Mutating a minibinder against a Butyricicoccus GDSL-type esterase/lipase

The surface this minibinder covers is a patchwork of loops and helices on a GDSL-type esterase/lipase family protein from Butyricicoccus, where a tryptophan and several tyrosines lie among acidic side chains. The binder is a helical protein of 84 residues.

Target sequence: MKEKKTVFLGDSITRGYGVSSGEGWVELLHRGKNINHGIDGDTTAGMLRRFSAHVVREQPERVVIMGGVNDLSEGERLGAVIDRLQTMYDRAAMRGIAVVPAICVMPDYDMLLENDWAPYYPGIRTLPQNLEQLADWIRGYAKENGWLCLDFAREFPKYTADGYQRYFSDGIHPNERGHAIMARIARPLLYPQAN

Starting binder sequence: MSAYQKLLEEFFELKEQLDPKEVLKLLREYLKKNADDFKKEEESEDAKSPKYQQYKFPATGMIRRFFQKNDFPDDELEEVESYI

Predicted complex (target, then binder):
Amino acid sequence: MKEKKTVFLGDSITRGYGVSSGEGWVELLHRGKNINHGIDGDTTAGMLRRFSAHVVREQPERVVIMGGVNDLSEGERLGAVIDRLQTMYDRAAMRGIAVVPAICVMPDYDMLLENDWAPYYPGIRTLPQNLEQLADWIRGYAKENGWLCLDFAREFPKYTADGYQRYFSDGIHPNERGHAIMARIARPLLYPQAN
Amino acid sequence: MSAYQKLLEEFFELKEQLDPKEVLKLLREYLKKNADDFKKEEESEDAKSPKYQQYKFPATGMIRRFFQKNDFPDDELEEVESYI
């Protein structure tokens, strides 16, 4: 089976912030023609602004879209994040690009709130509820459209019985161990093998 | 204390106390005056640490939100961001 050209559109977690070159979960896939368009700190507003340049002009067969955590941390309304994601999904689908919505790994909120910088994020205390609601919406929209859904929020905890915090640097960014788990989750979904 | 931590703490206080146009003026003056310091710090070994970078994102995010909330022009945001 021919492996699809895939664009990964997202933020710092997609880019691989805080891990060594080649150790981000997208690079660890080691399969297919993958283009990493993660940008540190990016929001769904930023992703939408660059959608044409970074997705449409790449002419991929598939796009994986993961965003919203930075918006919500900064106090954006959940509805606005959903509208921007839906716009991006629908634009990709209209152009015949296979859409794979991705749901980010849930932060370790205890670790996150211990950072001296956490109080400067106006949405940080509502982030747990907002991320759960976002995840539910993404799952429903993906199911409604018959799309694969890369659900890190649901799958990641299955690999962390020895302690959730061990997989994060600051509670929101996975470390190298966390990125390895993300790759382990994503690979069979994106590159299923025929036996 | 990193330059981004100083920026974050000072700007956080100012935006709650002053008229937005006055805050923008002070912010622009501060960033322009300290632009070389931001560049030097980004090139330092300290800038490679996760601790340093963790203050950069909240600081730059706070500036962007401030511009959006007050409908300041995009070209003024581009200028301000050019100093960091």
């Amino acid at each position: 089976m021919k492996e699809k050209k895939t664009v990964f559109l997202g933020d710092s977690i997609t880019r691989g912030y805080g891990v060594s070159s080649g150790e981000g979960w997208v690079e660890l896939l080691h399969r297919g023609k993958n283009i990493n368009h993660g940008i540190d700190g990016d929001t769904t507003a930023g992703m939408l602004r660059r959608f044409s340049a970074h997705v449409v002009r790449e002419q991929p067969e598939r796009v994986v879209i993961m965003g919203g955590v930075n918006d919500l941390s900064e106090g954006e309304r959940l509805g606005a994040v959903i509208d921007r994601l839906q716009t991006m999904y629908d634009r990709a689908a209209m152009r015949g690009i296979a859409v794979v919505p991705a749901i980010c790994v849930m932060p370790d909120y205890d670790m996150l709130l211990e950072n001296d910088w956490a109080p400067y994020y106006p949405g940080i205390r509502t982030l747990p509820q907002n991320l759960e609601q976002l995840a539910d919406w993404i799952r429903g929209y993906a199911k409604e459209n018959g799309w694969l859904c890369l659900d890190f929020a649901r799958e990641f905890p299955k690999y962390t019985a020895d302690g959730y915090q061990r997989y994060f640097s600051d509670g929101i960014h996975p470390n190298e161990r966390g990125h390895a788990i993300m790759a382990r989750i994503a690979r069979p979904l994106l590159y299923p093998q025929a036996n | 204390m990193s330059a981004y931590q100083k920026l974050l703490e000072e700007f956080f206080e100012l935006k709650e106390q002053l008229d937005p146009k006055e805050v923008l003026k002070l912010l622009r003056e501060y960033l322009k005056k300290n632009a070389d310091d931001f560049k030097k710090e980004e090139e330092s070994e300290d800038a490679k640490s996760p601790k340093y970078q963790q203050y950069k994102f909240p600081a730059t995010g706070m500036i962007r939100r401030f511009f959006q909330k007050n409908d300041f022009p995009d070209d003024e945001l581009e200028e301000v961001e050019s100093y960091i």

All structures and binding effects here are computed, and however reasonable they look, none has been measured.

In the starting model, binder helix 3 provides most of the interface. Its Q53 and F57 rest against target Y17, and its Q54, Y55 and P58 gather around target W117. Further along, binder R64 and R65 form salt bridges with target E74. From helix 1, binder L8 and F12 lean on target Y120. Each candidate is made by mutating the binder's parent sequence, meaning the best design so far, and is compared with it.

Y55L, in helix 3, is predicted to impair binding. The parent's tyrosine lies against target W117, and with leucine there the binder cannot be placed reliably. Leucine is hydrophobic but lacks a flat ring, so aromatic shape may matter beside the tryptophan.

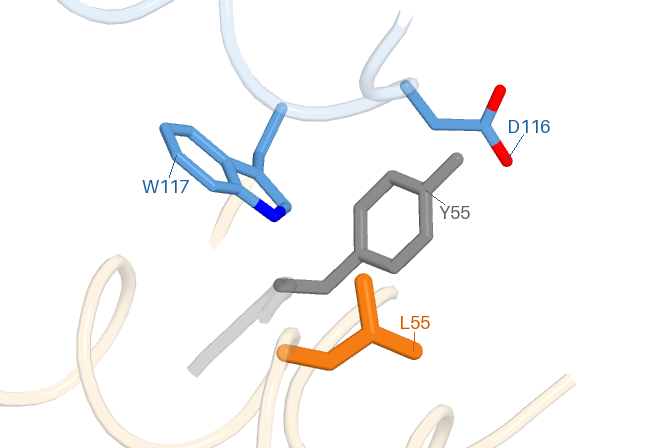
Y55L near target D116 and W117, with the old side chain in gray, the new one in orange and target residues in blue. These views use one predicted model apiece and draw its polar contacts as dashes; the description keeps to bonds found in a majority of the models.

The F12Y+Q54V candidate ranks lower. In the parent, binder F12 touches target Y120, while binder Q54 hydrogen-bonds to target W117 and D170. Valine cannot make those side-chain bonds and is less suited to a helix. However, the candidate yields no trustworthy pose, and the effects of the two mutations cannot be separated.

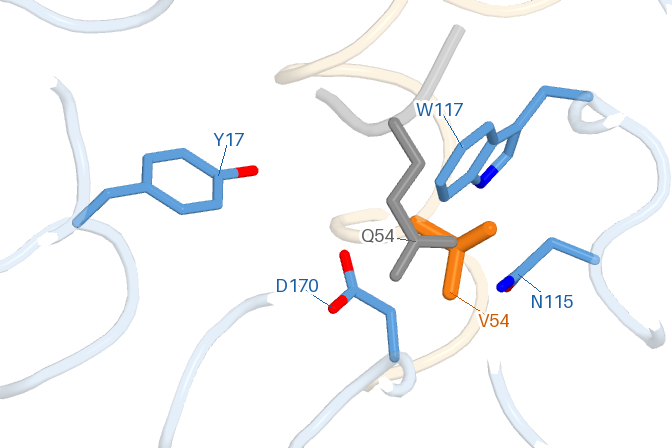
Q54V with target Y17, N115, W117 and D170.

With P58F+G61K, predicted affinity decreases. Binder P58 sits against target W117 and Y121, and binder G61 only grazes target E74. Both mutations add bulk to the contact face of helix 3, and no dependable binding geometry emerges. Crowding is a plausible cause, from either mutation or both.

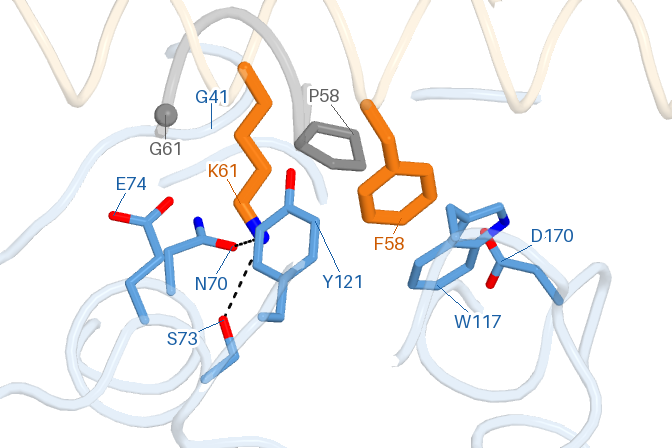
P58F+G61K among target residues including E74, W117 and Y121.

R65S leaves predicted affinity about the same. The arginine forms a salt bridge with target E74, touches P122 and hydrogen-bonds to the Y120 backbone, whereas serine simply rests against E74. The binder shifts, and its Q54 trades bonds to target W117 and D170 for a backbone hydrogen bond to W117. Binder Q53 leaves target Y17, while binder F57 reaches target S12 and G41. The new contacts may offset the losses, and the parent sequence stays as it is.

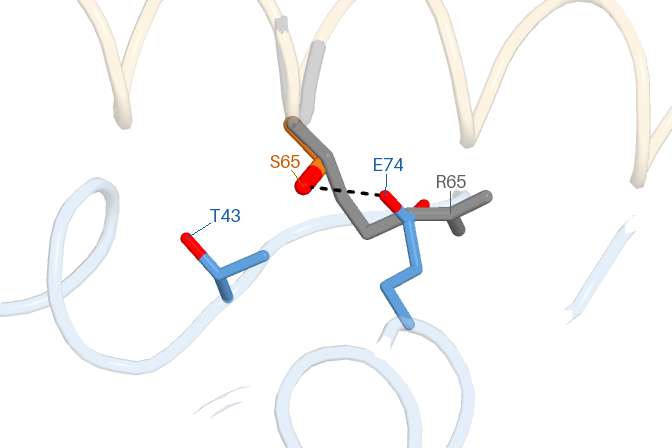
R65S beside target T43 and E74, with the old binder laid onto the new pose.

Q68I, toward the end of helix 3, is predicted to improve binding. Glutamine makes only glancing contact with target E76, but isoleucine settles onto target A45 and G46. Such small residues leave a helix surface open to a nonpolar side chain, which probably explains the gain. The pose also shifts: binder F57 gains target S12 and G41, and binder R64 gains target I39, while binder Q53 leaves target Y17 and binder Q54 loses its original hydrogen bonds. Q68I is carried forward into the parent sequence.

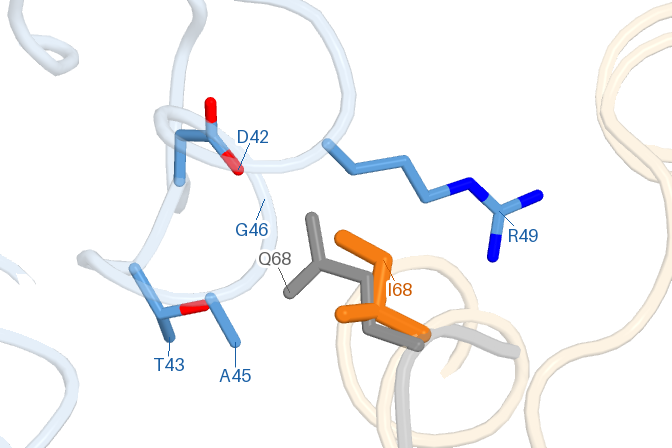
Q68I with target D42, T43, A45, G46 and R49, with the old binder laid onto the new pose.

R65N+I68E is predicted to destabilize the complex severely. In the current parent, binder R65 hydrogen-bonds to the backbone of target G41, lies along T43 and pairs with E74. Asparagine is shorter and uncharged, and glutamate at 68 puts a charge where isoleucine covers target A45 and G46. Either could contribute, and the model offers no reliable pose to inspect.

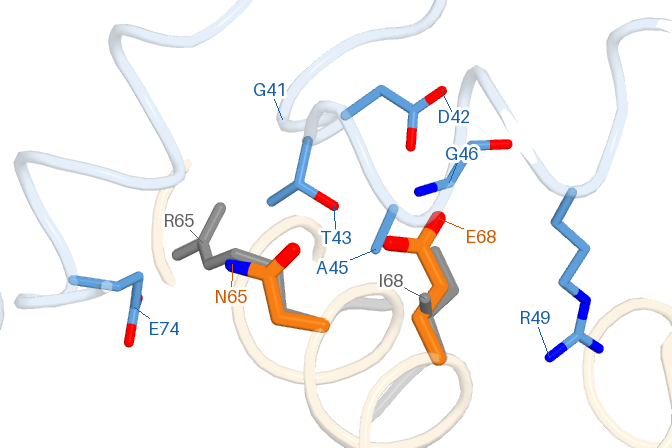
R65N+I68E laid onto the earlier design's pose, near target G41, T43, A45, G46 and E74.

Predicted affinity decreases with G61S. The glycine has no persistent target contact, while serine hydrogen-bonds to target Y121. Binder P58 and R65 also gain contacts with Y121, and binder M62 meets target Y120. These additions do not explain the decline, but they show that an extra hydrogen bond need not make a better design.

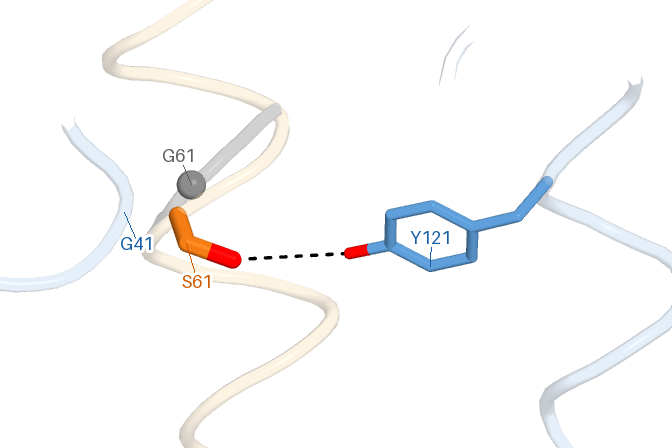
G61S with target G41 and Y121.

F12Q+Q54S ranks about level with the parent sequence. Glutamine at 12 rests on target Y120, as phenylalanine does. Serine at 54 keeps the backbone hydrogen bond to target W117 but gives up the packing against it. Binder Y55 now touches W117 and binder Q53 bonds to the backbone of target D116, while binder F57 loses target S12 and G41. In this combination, at least, neither a ring at 12 nor a long side chain at 54 seems essential. Neither mutation is kept.

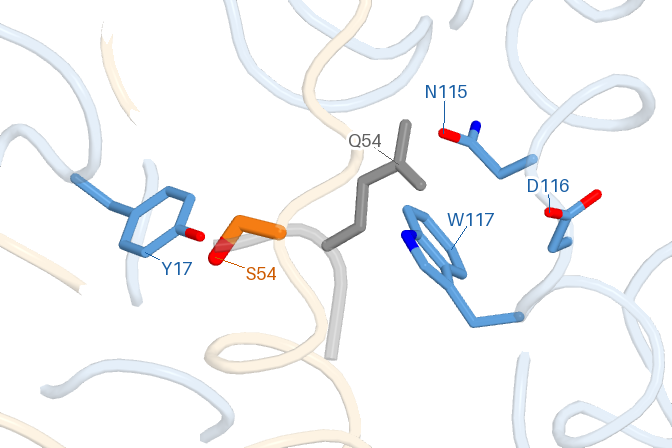
Q54S with target Y17, N115, D116 and W117.

M62L, in helix 3, ranks lower. Methionine has no steady partner on the target in the parent, and leucine merely brushes target E74. Elsewhere, binder Y55 gains a hydrogen bond to target D116, and binder R65 meets target Y121. The contacts give no clear reason for the result.

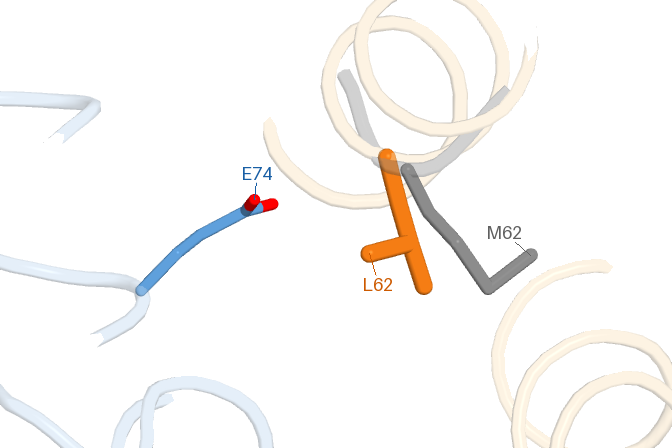
M62L near target E74.

For L8Y, in helix 1, predicted affinity decreases sharply. Leucine fits against target Y120, whereas the tyrosine candidate has no well-defined placement. The larger ring and its hydroxyl may not fit the space between helix 1 and the target.

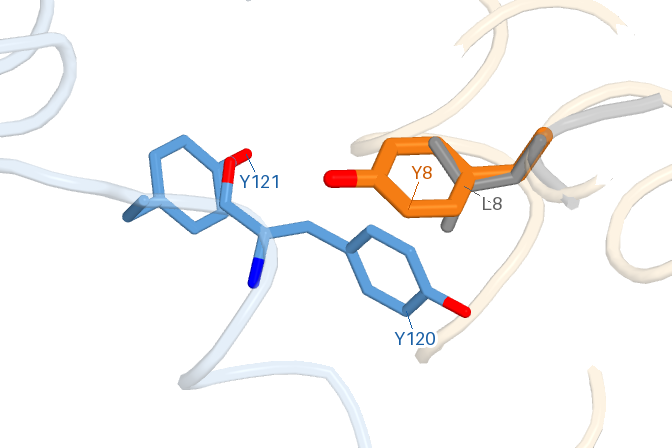
L8Y laid onto the earlier design's pose, beside target Y120 and Y121.

F12K, one turn along the same helix, is predicted to impair binding greatly. It replaces a ring lying on target Y120 with a flexible, charged side chain, and the resulting pose is uncertain. Since neutral glutamine is tolerated here alongside Q54S, the trouble may be lysine's charge more than the missing ring.

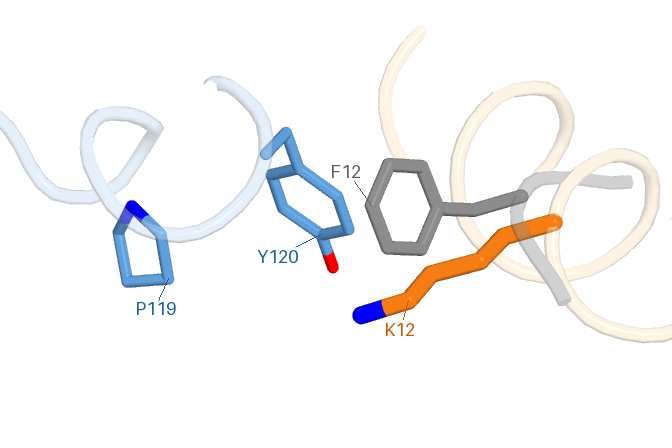
F12K laid onto the earlier design's pose, beside target P119 and Y120.

F72E, in the loop after helix 3, ranks far lower. Both residues make a backbone hydrogen bond to target R49, so the direct contact does not account for the drop. The binder does move on the target. One possibility is that phenylalanine supports the binder's own fold in a way that glutamate cannot.

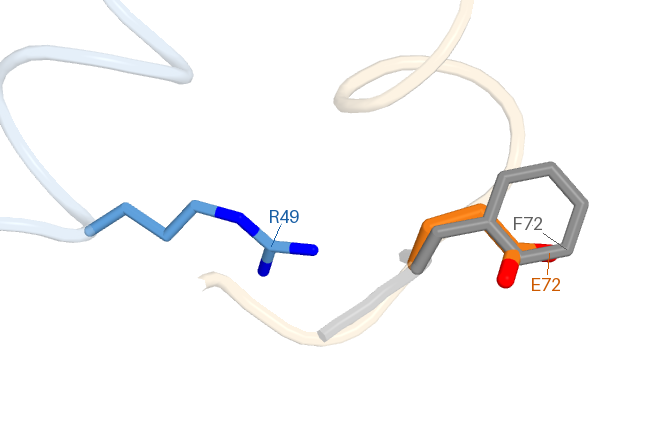
F72E with target R49.

With P58A+F67I, predicted affinity increases by a large margin. Where proline presses on target W117 and Y121, alanine only skims them, and position 67 makes marginal contact with target R49 before and after. Binder K51 gains a salt bridge to target D116, while binder F57, R64 and D71 lose contacts with target G41, D42 and R49, respectively. These changes hardly explain so large a gain. Proline interrupts a helix's backbone hydrogen bonding and alanine favors helices, so a better-formed helix 3 is plausible, though this candidate cannot divide the credit. Both mutations join the parent sequence.

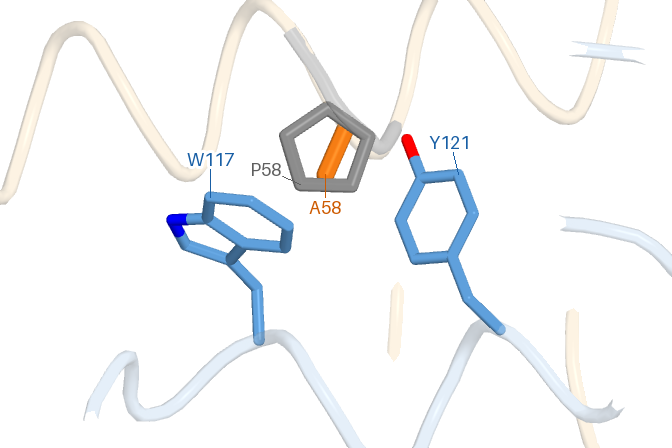
P58A with target W117 and Y121.

I67F, which restores phenylalanine while retaining A58, is predicted to destabilize the complex. Either side chain scarcely reaches target R49, and the salt bridge from binder D71 to R49 returns without rescuing the design. This comparison isolates a benefit of isoleucine at 67, perhaps through packing within the binder, since the target contacts do not explain it. I67 stays.

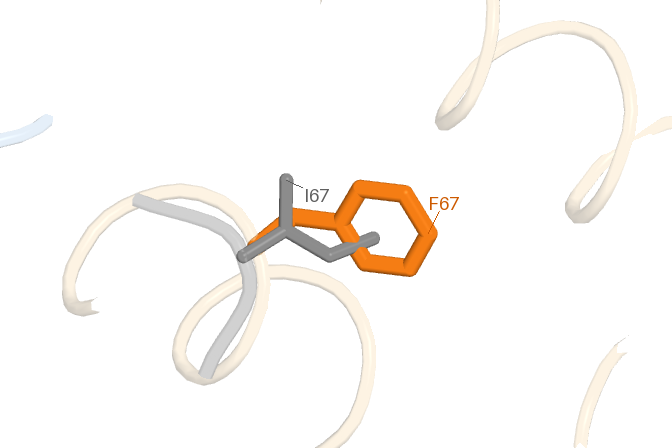
I67F, with no target residue close enough to be drawn.

I68E on its own ranks much lower. The nonpolar contact with target A45 and G46 disappears. Glutamate instead lies against target R49 and makes a backbone hydrogen bond to it, but its negative charge comes close to target D42. Binder R64 loses target I39, and binder F72 loses its bond to R49. New contacts from binder L8, Y55 and A58 to target W117 do not compensate. Lost packing and charge repulsion are the likely causes, and I68E may be enough to explain the earlier R65N+I68E result.

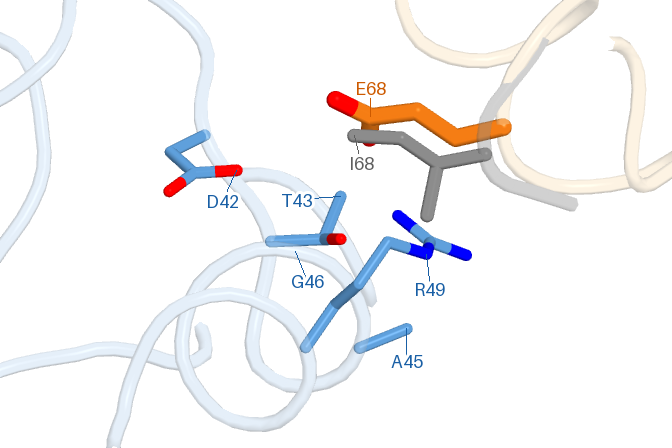
I68E with target D42, T43, A45, G46 and R49.

F57H, in helix 3, is predicted to stabilize the complex. Phenylalanine contacts target S12, Y17, D40 and H173. Histidine gives up S12, keeps the others and adds a hydrogen bond to H173. Binder Q53 also gains a backbone hydrogen bond to target Y17, and binder Y55 settles against target W117. A ring that can both pack and hydrogen-bond probably suits this partly polar site better than a purely nonpolar one. F57H is kept.

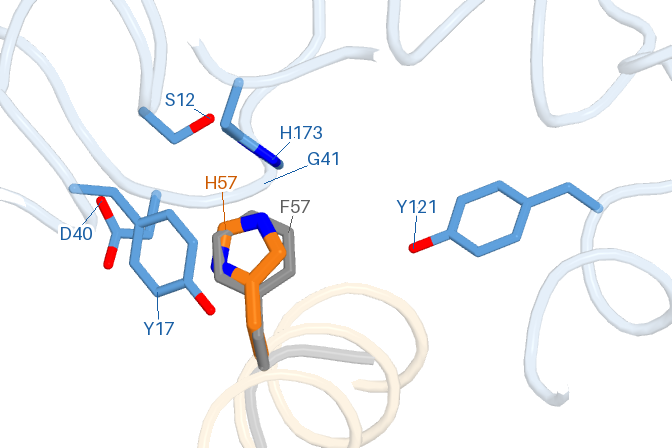
F57H with target S12, Y17, D40, G41, Y121 and H173.

The best design overall carries F57H+P58A+F67I+Q68I. It ranks far higher than the starting binder, and its interface is predicted with confidence.

Final binder sequence: MSAYQKLLEEFFELKEQLDPKEVLKLLREYLKKNADDFKKEEESEDAKSPKYQQYKHAATGMIRRFIIKNDFPDDELEEVESYI

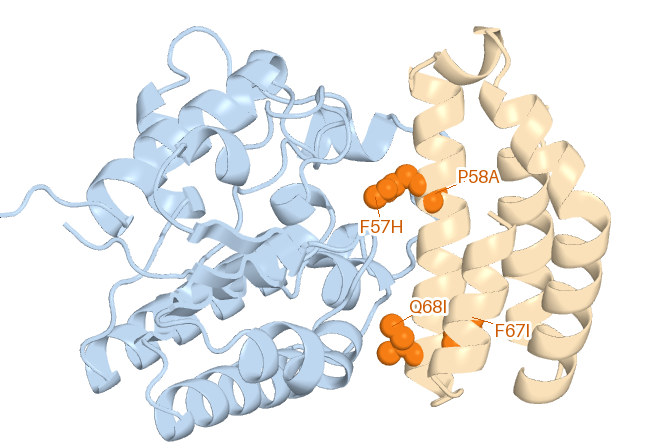
The whole final complex, with the target in pale blue, the binder in pale orange and the side chains that differ from the start as orange spheres.

Against this target, the predictions favor an interface carried by binder helix 3. Position 68 does best with nonpolar isoleucine over target A45 and G46, position 57 with a hydrogen-bonding ring beside target Y17, D40 and H173, and position 55 with aromatic tyrosine against target W117. Alanine at 58 together with isoleucine at 67 is favored, although neither makes much target contact. In the final model, binder K51, R64 and R65 pair with target D116, D42 and E74, and binder D74 pairs with target R49. Not every salt bridge appears necessary, since R65S is about neutral in the starting design. On helix 1, the predictions favor leucine at 8 and an uncharged residue such as phenylalanine at 12, both against target Y120.

The predictions most strongly disfavor glutamate at binder positions 68 and 72, lysine at 12 and tyrosine at 8. They also go against leucine at 55 or 62, serine at 61, added bulk at 58 and 61 together, and the F12Y+Q54V pair. Overall, they favor side chains that match the local surface, and probably the binder's own fold, over simply adding contacts.